# Fitting a nanobody to an exposed hydrophobic patch on MSS4

This site on the guanine nucleotide exchange factor MSS4, from a protostome, posed a mixed chemical problem. Methionine and phenylalanine side chains lay beside a strand with backbone groups open to hydrogen bonding, and the surrounding loops carried both acids and lysines. All structures and outcomes here were computed, not measured in an assay.

Target sequence: MTSELSLTHEQLVEDGRNKTKLFCERCNSTVLLPNKAVYCEVEFFLPHMKKKTDGTSDTGETIRKYWKVEDMFEFENLGFTNTVETIKYLICADCEIGPIGWHDINDKKAFYIALERVKHAD

Starting nanobody: EVQLVESGGGLVQPGRSLTLSCAASGFVDGIDIMGWYRQAPGKQRELVAAIDGDDIDYADSVKGRFTISRDNAKNSIYLQMNSLRPEDTALYYCAALAEYGEASLLYWGQGTQVTVSS

Numbering is sequential along each chain, with no antibody scheme. Target residues are marked as such, and all others belong to the binder.

Initially, Ile33, Tyr37, Ala95, Leu106 and Trp108 surrounded target Phe73, while the CDR3 backbone paired with target Leu78, Phe80 and Asn82. Each design was made from the best one so far, called the reference, and compared with it. Substitutions were carried forward only where stated.

## Val105

The first design put valine in place of Leu105, a CDR3 residue resting against target Ala93. Predicted binding came out weaker than for the reference. Valine only grazed target Leu78, Gly79 and Ala93, probably because it lacked leucine's reach.

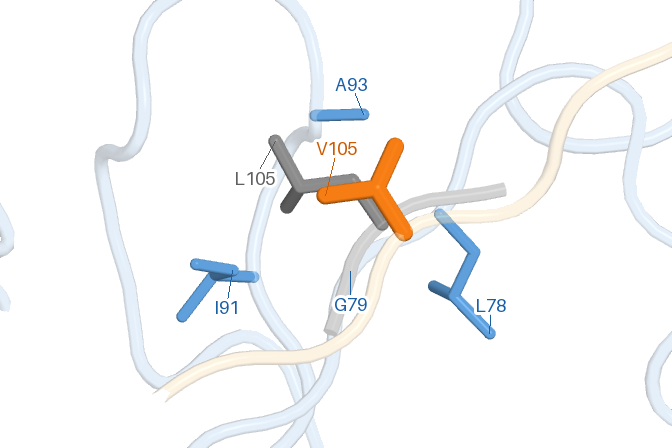
Valine (orange) in place of Leu105 (gray), with target Leu78, Gly79, Ile91 and Ala93 in blue. These views use one predicted model apiece and draw its polar contacts as dashes; the description keeps to bonds found in a majority of the models.

## Lys97, Ala102, Gly104 and Asn106

Lysine went in place of Leu97, alanine of Glu102, glycine of Ser104 and asparagine of Leu106. The leucines had covered the hydrophobic patch, and the other two had paired with target backbone. This variant lost much of its predicted affinity. It could not be placed reliably on the target, so no contacts were available to apportion blame.

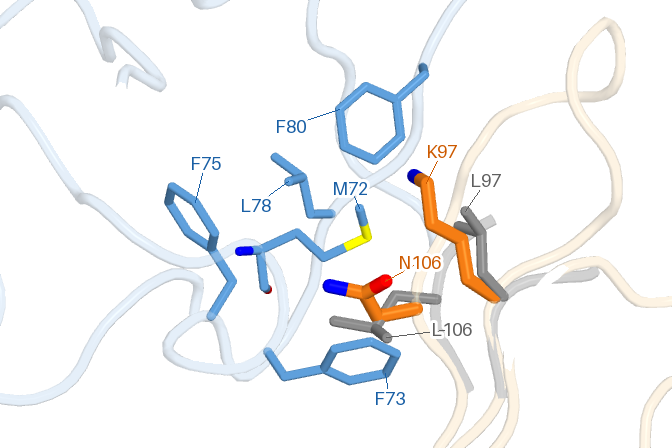
Asparagine in place of Leu106 and lysine in place of Leu97, overlaid on the reference pose near target Met72, Phe73 and Phe80.

## Tyr97, His100, Lys102 and Tyr104

Tyrosines went in place of Leu97 and Ser104, histidine of Tyr100 and lysine of Glu102. The originals had met target Met72, Phe80 and Asn82 and brushed target Glu96. The binder was predicted to bind about as strongly as before. Both new rings lay against target Phe80, but Lys102 and Trp108 lost hydrogen bonds, so gains and losses may have cancelled.

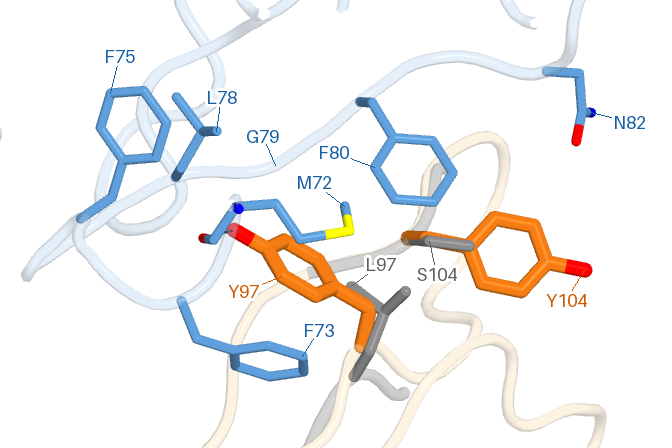
Tyrosines in place of Leu97 and Ser104, with target Met72, Phe73, Leu78 and Phe80.

## Asn106

Asparagine alone went in place of Leu106, which had nestled among target Phe73, Phe75 and Leu78. This sharply lowered predicted affinity. No dependable binding pose emerged, probably because an amide is costly to bury among nonpolar groups. This substitution would have sufficed to explain the second design's loss.

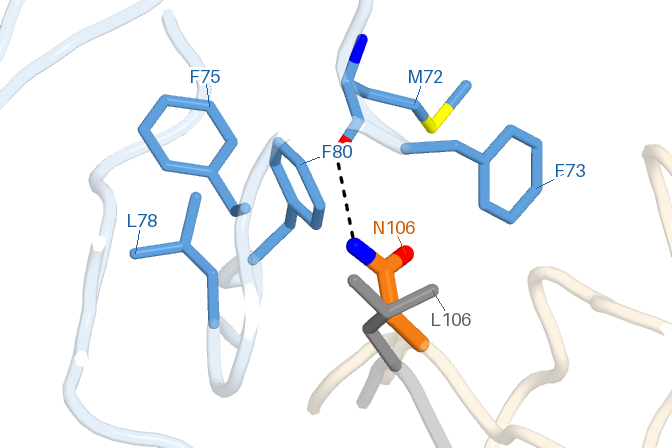
Asparagine in place of Leu106, with target Phe73, Phe75 and Leu78.

## Leu103

Leucine went in place of Ala103, which had only skimmed target Phe80, Asn82 and Ile91. Computed affinity improved, and this design became the reference. Leucine reached target Thr81, Ile91 and Glu96, apparently filling space that a methyl group had left empty.

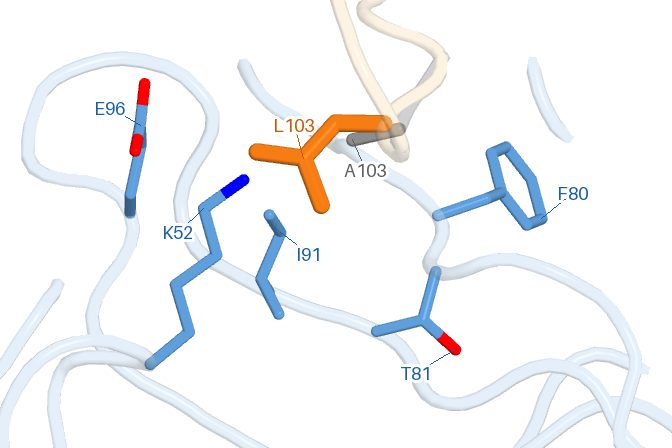
Leucine in place of Ala103, with target Thr81, Ile91 and Glu96.

## Pro102 and Gln106

This design had proline in place of Glu102, the backbone partner of target Asn82, and glutamine in place of Leu106 on the hydrophobic patch. Its modelled binding was inferior to the reference's. Proline kept the backbone bond. Glutamine still touched target Phe73 and bonded to the target Phe75 backbone but lost target Leu78, suggesting poorer nonpolar coverage.

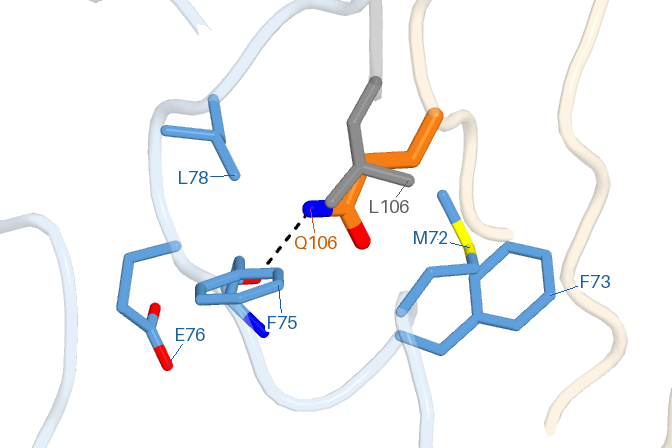
Glutamine in place of Leu106, with target Phe73, Phe75 and Leu78.

## Lys105

With lysine in place of Leu105, the neighbour of target Ala93, predicted binding came out about equal to the reference. Lysine kept that packing, bonded to the target Ala93 backbone and formed a salt bridge with target Glu96. The cost of stripping water from the charges may have offset these gains.

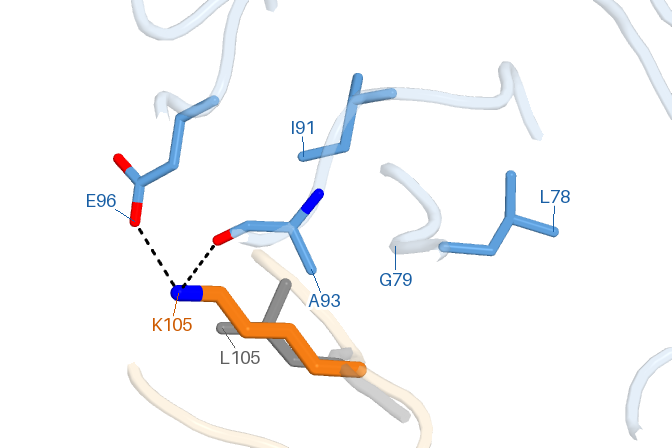
Lysine in place of Leu105, with target Ala93 and Glu96.

## Ile104 and Trp105

Isoleucine went in place of Ser104, the backbone partner of target Phe80, and tryptophan in place of Leu105, beside target Ala93. The variant suffered a large loss of predicted affinity. Its placement was uncertain. Added bulk may have disrupted strand pairing, but neither substitution was tested alone.

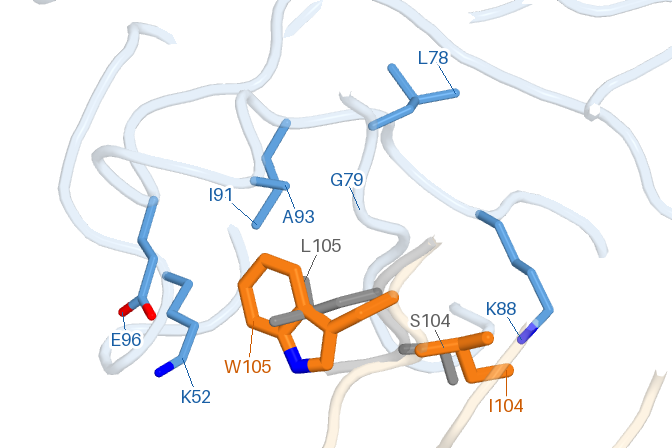
Tryptophan in place of Leu105 and isoleucine in place of Ser104, with target Leu78, Gly79 and Ala93.

## Tyr96 and Ser102

Tyrosine went in place of Ala96, which had brushed target Phe73, and serine in place of Glu102, which had paired with target Asn82. Modelled binding remained about as strong as before. Tyrosine found no lasting partner and serine lost the backbone bond, suggesting that this bond was dispensable.

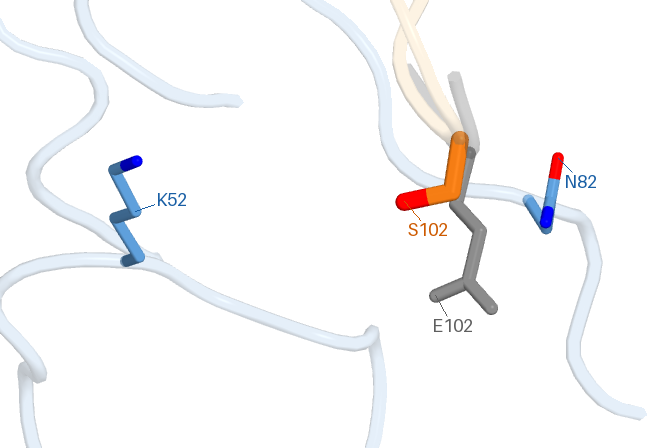
Serine in place of Glu102, with target Lys52 and Asn82.

## Val105 alongside Leu103

Valine was again put in place of Leu105, next to target Ala93, now with Leu103 present. It lowered predicted affinity. Contact with target Ala93 again became marginal, supporting the inference that this position needed length.

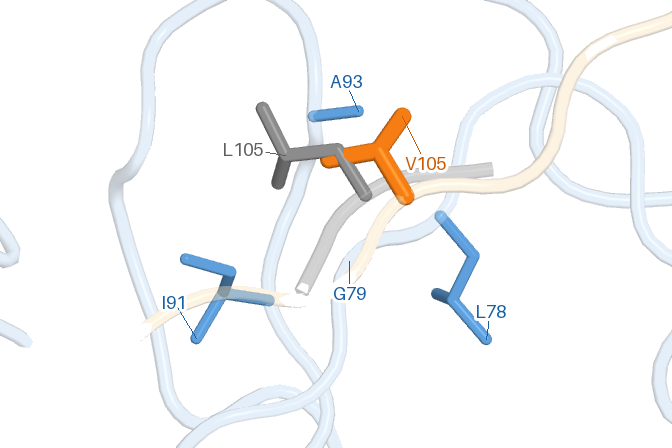
Valine in place of Leu105, with target Leu78, Gly79 and Ala93.

## Pro97

Proline went in place of Leu97, which had bridged target Met72 and Phe80. Computed affinity declined steeply. The binder shifted, proline met target Met72 and Phe73, and Leu106 lost target Phe75 and Leu78, including its backbone bond. Proline's constrained backbone probably distorted CDR3.

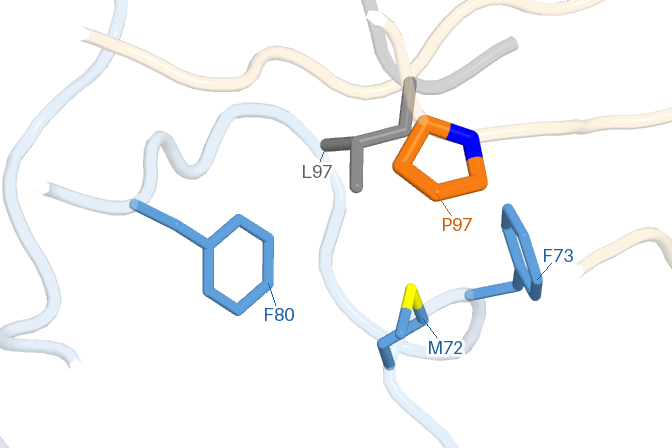
Proline in place of Leu97, with target Met72, Phe73 and Phe80.

## Asp106

This design put aspartate in place of Leu106, amid target Phe73, Phe75 and Leu78. Its predicted binding was far inferior to the reference's. As with asparagine, no reliable pose was found, consistent with the penalty for burying a charge among hydrocarbons.

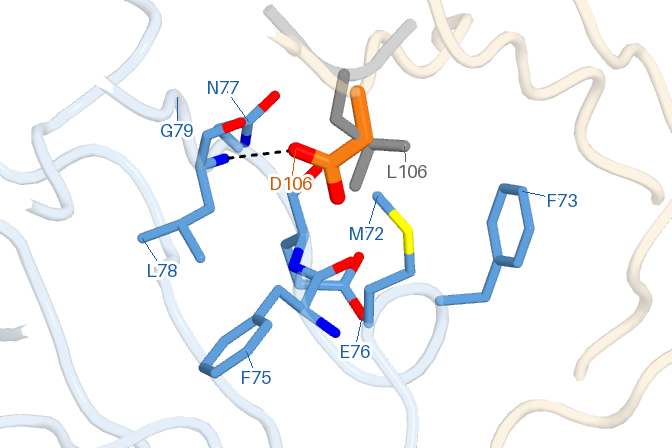
Aspartate in place of Leu106, with target Phe73, Phe75, Glu76 and Leu78.

## Arg99 and Lys105

Arginine went in place of Glu99, which had no stable target contact, and lysine in place of Leu105, beside target Ala93. Predicted binding came out stronger, and both were carried forward.

Lysine again paired with target Glu96, while arginine only brushed target Asn82. Tyr37 engaged target Asp71 and Asp55 bridged to target Lys108, although Leu106 lost target Phe75 and Leu78. Since lysine alone had been neutral, the gain seemed to require arginine, perhaps acting indirectly through charge or loop shape.

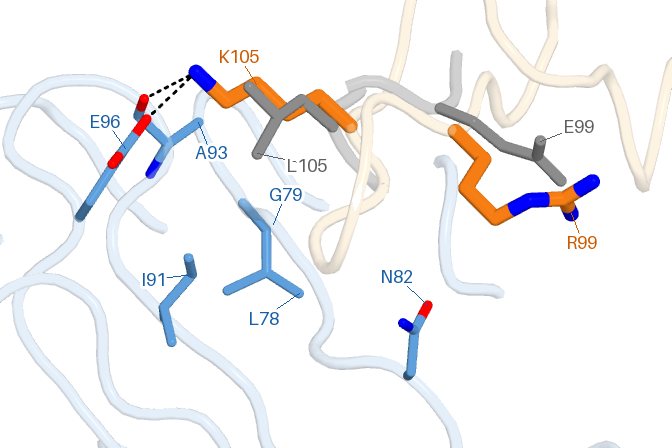
Lysine in place of Leu105 and arginine in place of Glu99, with target Asn82, Ala93 and Glu96.

## Lys97 and Tyr104

Lysine went in place of Leu97, which had touched target Met72 and Phe80, and tyrosine in place of Ser104, the latter's backbone partner. The variant lost predicted affinity. Those contacts survived, but lysine sat near target Lys88 and Glu102 lost its backbone bond. Charge repulsion was a plausible contributor.

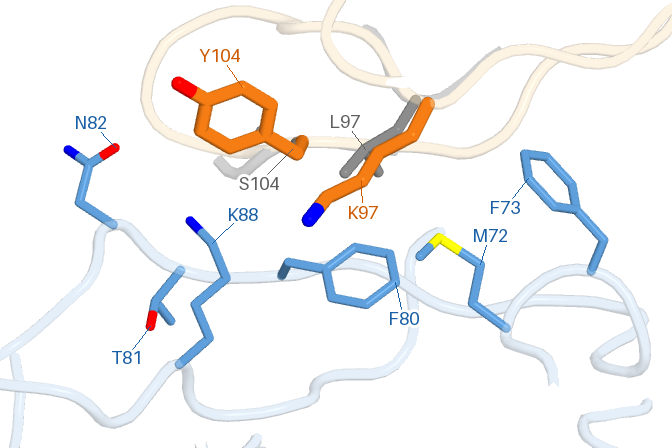
Lysine in place of Leu97 and tyrosine in place of Ser104, with target Met72, Phe80 and Lys88.

## Val33

In CDR1, valine went in place of Ile33, which had leaned on target Met72 and Phe73. The binder was predicted to bind more strongly and became the reference. Valine touched the same residues, so the contacts did not explain the gain.

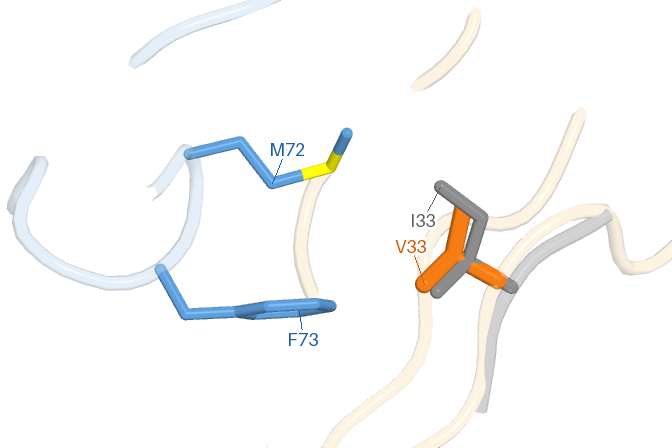
Valine in place of Ile33, with target Met72 and Phe73.

## Glu57 and Pro102

Glutamate went in place of Asp57, a CDR2 residue salt-bridged to target Lys109, and proline in place of Glu102, hydrogen-bonded to target Asn82. The pair lowered predicted affinity. The salt bridge and backbone pairing persisted, but a further hydrogen bond to target Asn82 disappeared. With contacts also gained elsewhere, the cause remained unclear.

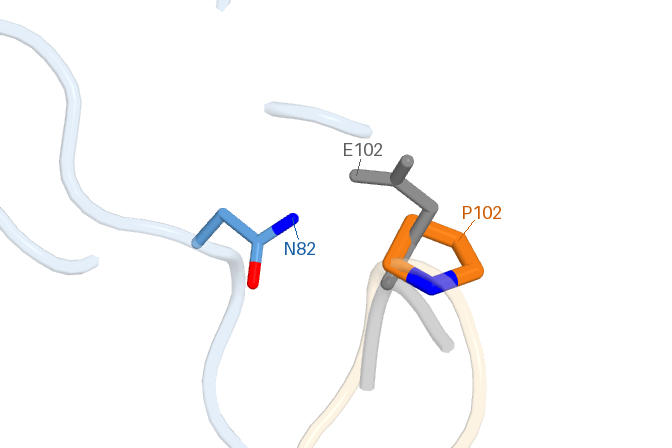
Proline in place of Glu102, with target Asn82.

## Met52 and Phe106

Methionine went in place of Asp52, a CDR2 partner of target Lys108, and phenylalanine in place of Leu106, by then against target Met72, Phe73 and Phe80. Computed affinity fell far below the reference's. Phenylalanine kept those neighbours, whereas methionine gave up aspartate's salt bridge. Lost charge pairing, crowding by the ring, or both could have been responsible.

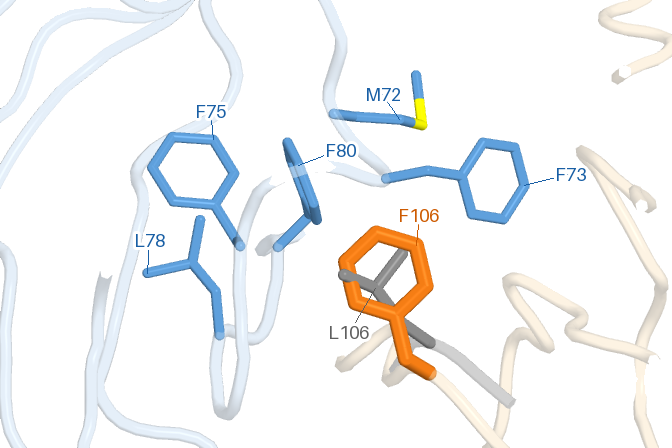
Phenylalanine in place of Leu106, with target Met72, Phe73 and Phe80.

## Asn97, Ile98, Val100 and Pro102

Asparagine went in place of Leu97, isoleucine of Ala98, valine of Tyr100 and proline of Glu102. Leu97 had touched target Met72 and Phe80, Glu102 had bonded to target Asn82, and the others had no steady partners. Predicted binding was superior to the reference's, and all four were kept.

Asparagine retained leucine's neighbours, proline made only glancing contact, and isoleucine and valine found none that lasted. Arg99 gained a hydrogen bond to target Asn82, while Asp52 and Asp55 closed against target Lys108. The loop may have settled differently, but no single substitution could be credited.

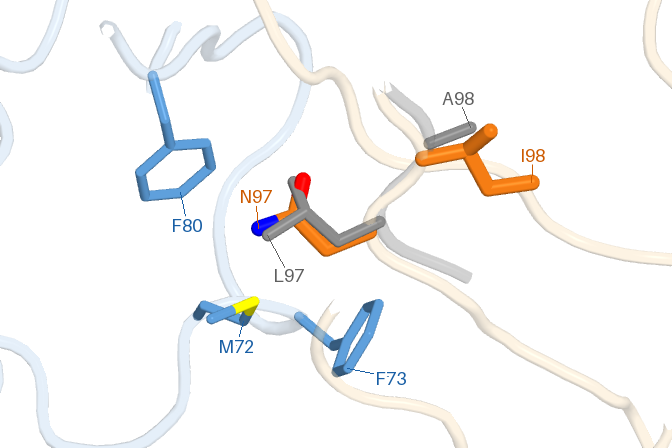
Asparagine in place of Leu97 and isoleucine in place of Ala98, with target Met72, Phe73 and Phe80.

## Tyr57 and Leu104

Tyrosine went in place of Asp57, the partner of target Lys109, and leucine in place of Ser104, paired with target Phe80. Predicted binding came out weaker. The backbone bond held, but the salt bridge vanished and Asn97 left target Phe80. Either loss might have mattered.

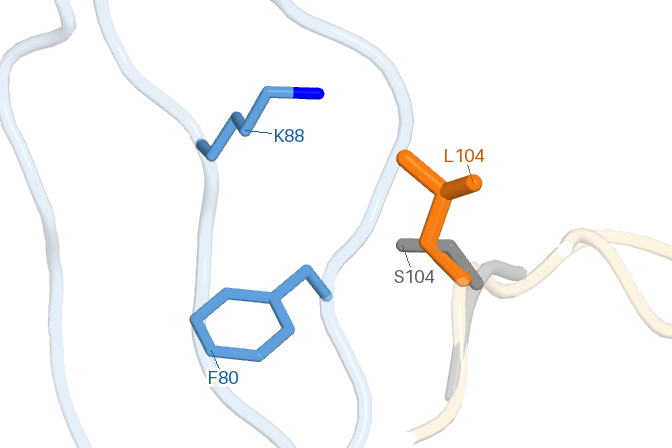
Leucine in place of Ser104, with target Phe80 and Lys88.

## The resulting nanobody

The best design carried Val33, Asn97, Ile98, Arg99, Val100, Pro102, Leu103 and Lys105. Its predicted binding was far better than the starting nanobody's, and its interface was modelled with confidence.

Final sequence: EVQLVESGGGLVQPGRSLTLSCAASGFVDGIDVMGWYRQAPGKQRELVAAIDGDDIDYADSVKGRFTISRDNAKNSIYLQMNSLRPEDTALYYCAANIRVGPLSKLYWGQGTQVTVSS

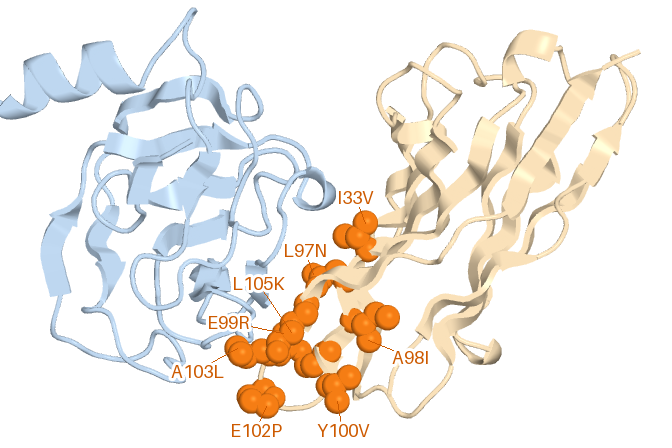
The final complex, with the target pale blue, the binder pale orange and the substituted side chains as orange spheres.

## What the predictions favored

The predictions favored a hydrophobic centre, with Val33, Tyr37, Ala95, Leu106 and Trp108 around target Phe73. Along CDR3 they favored leucine at 103 against target Ile91, serine at 104 paired with the target Phe80 backbone, and leucine or lysine at 105 to reach target Ala93. Position 97 accepted uncharged leucine, tyrosine or asparagine, the last two tested only in combinations.

At the rim, the favored design matched charges: Asp52 and Asp55 with target Lys108, Asp57 with target Lys109, and Lys105 with target Glu96. Arg99 added a hydrogen bond to target Asn82.

The clearest choices to avoid were asparagine or aspartate at 106, proline at 97 and valine at 105. On weaker evidence from combined substitutions, the predictions also disfavored lysine at 97, glutamine or phenylalanine at 106, added bulk at both 104 and 105, and replacement of Asp52 or Asp57.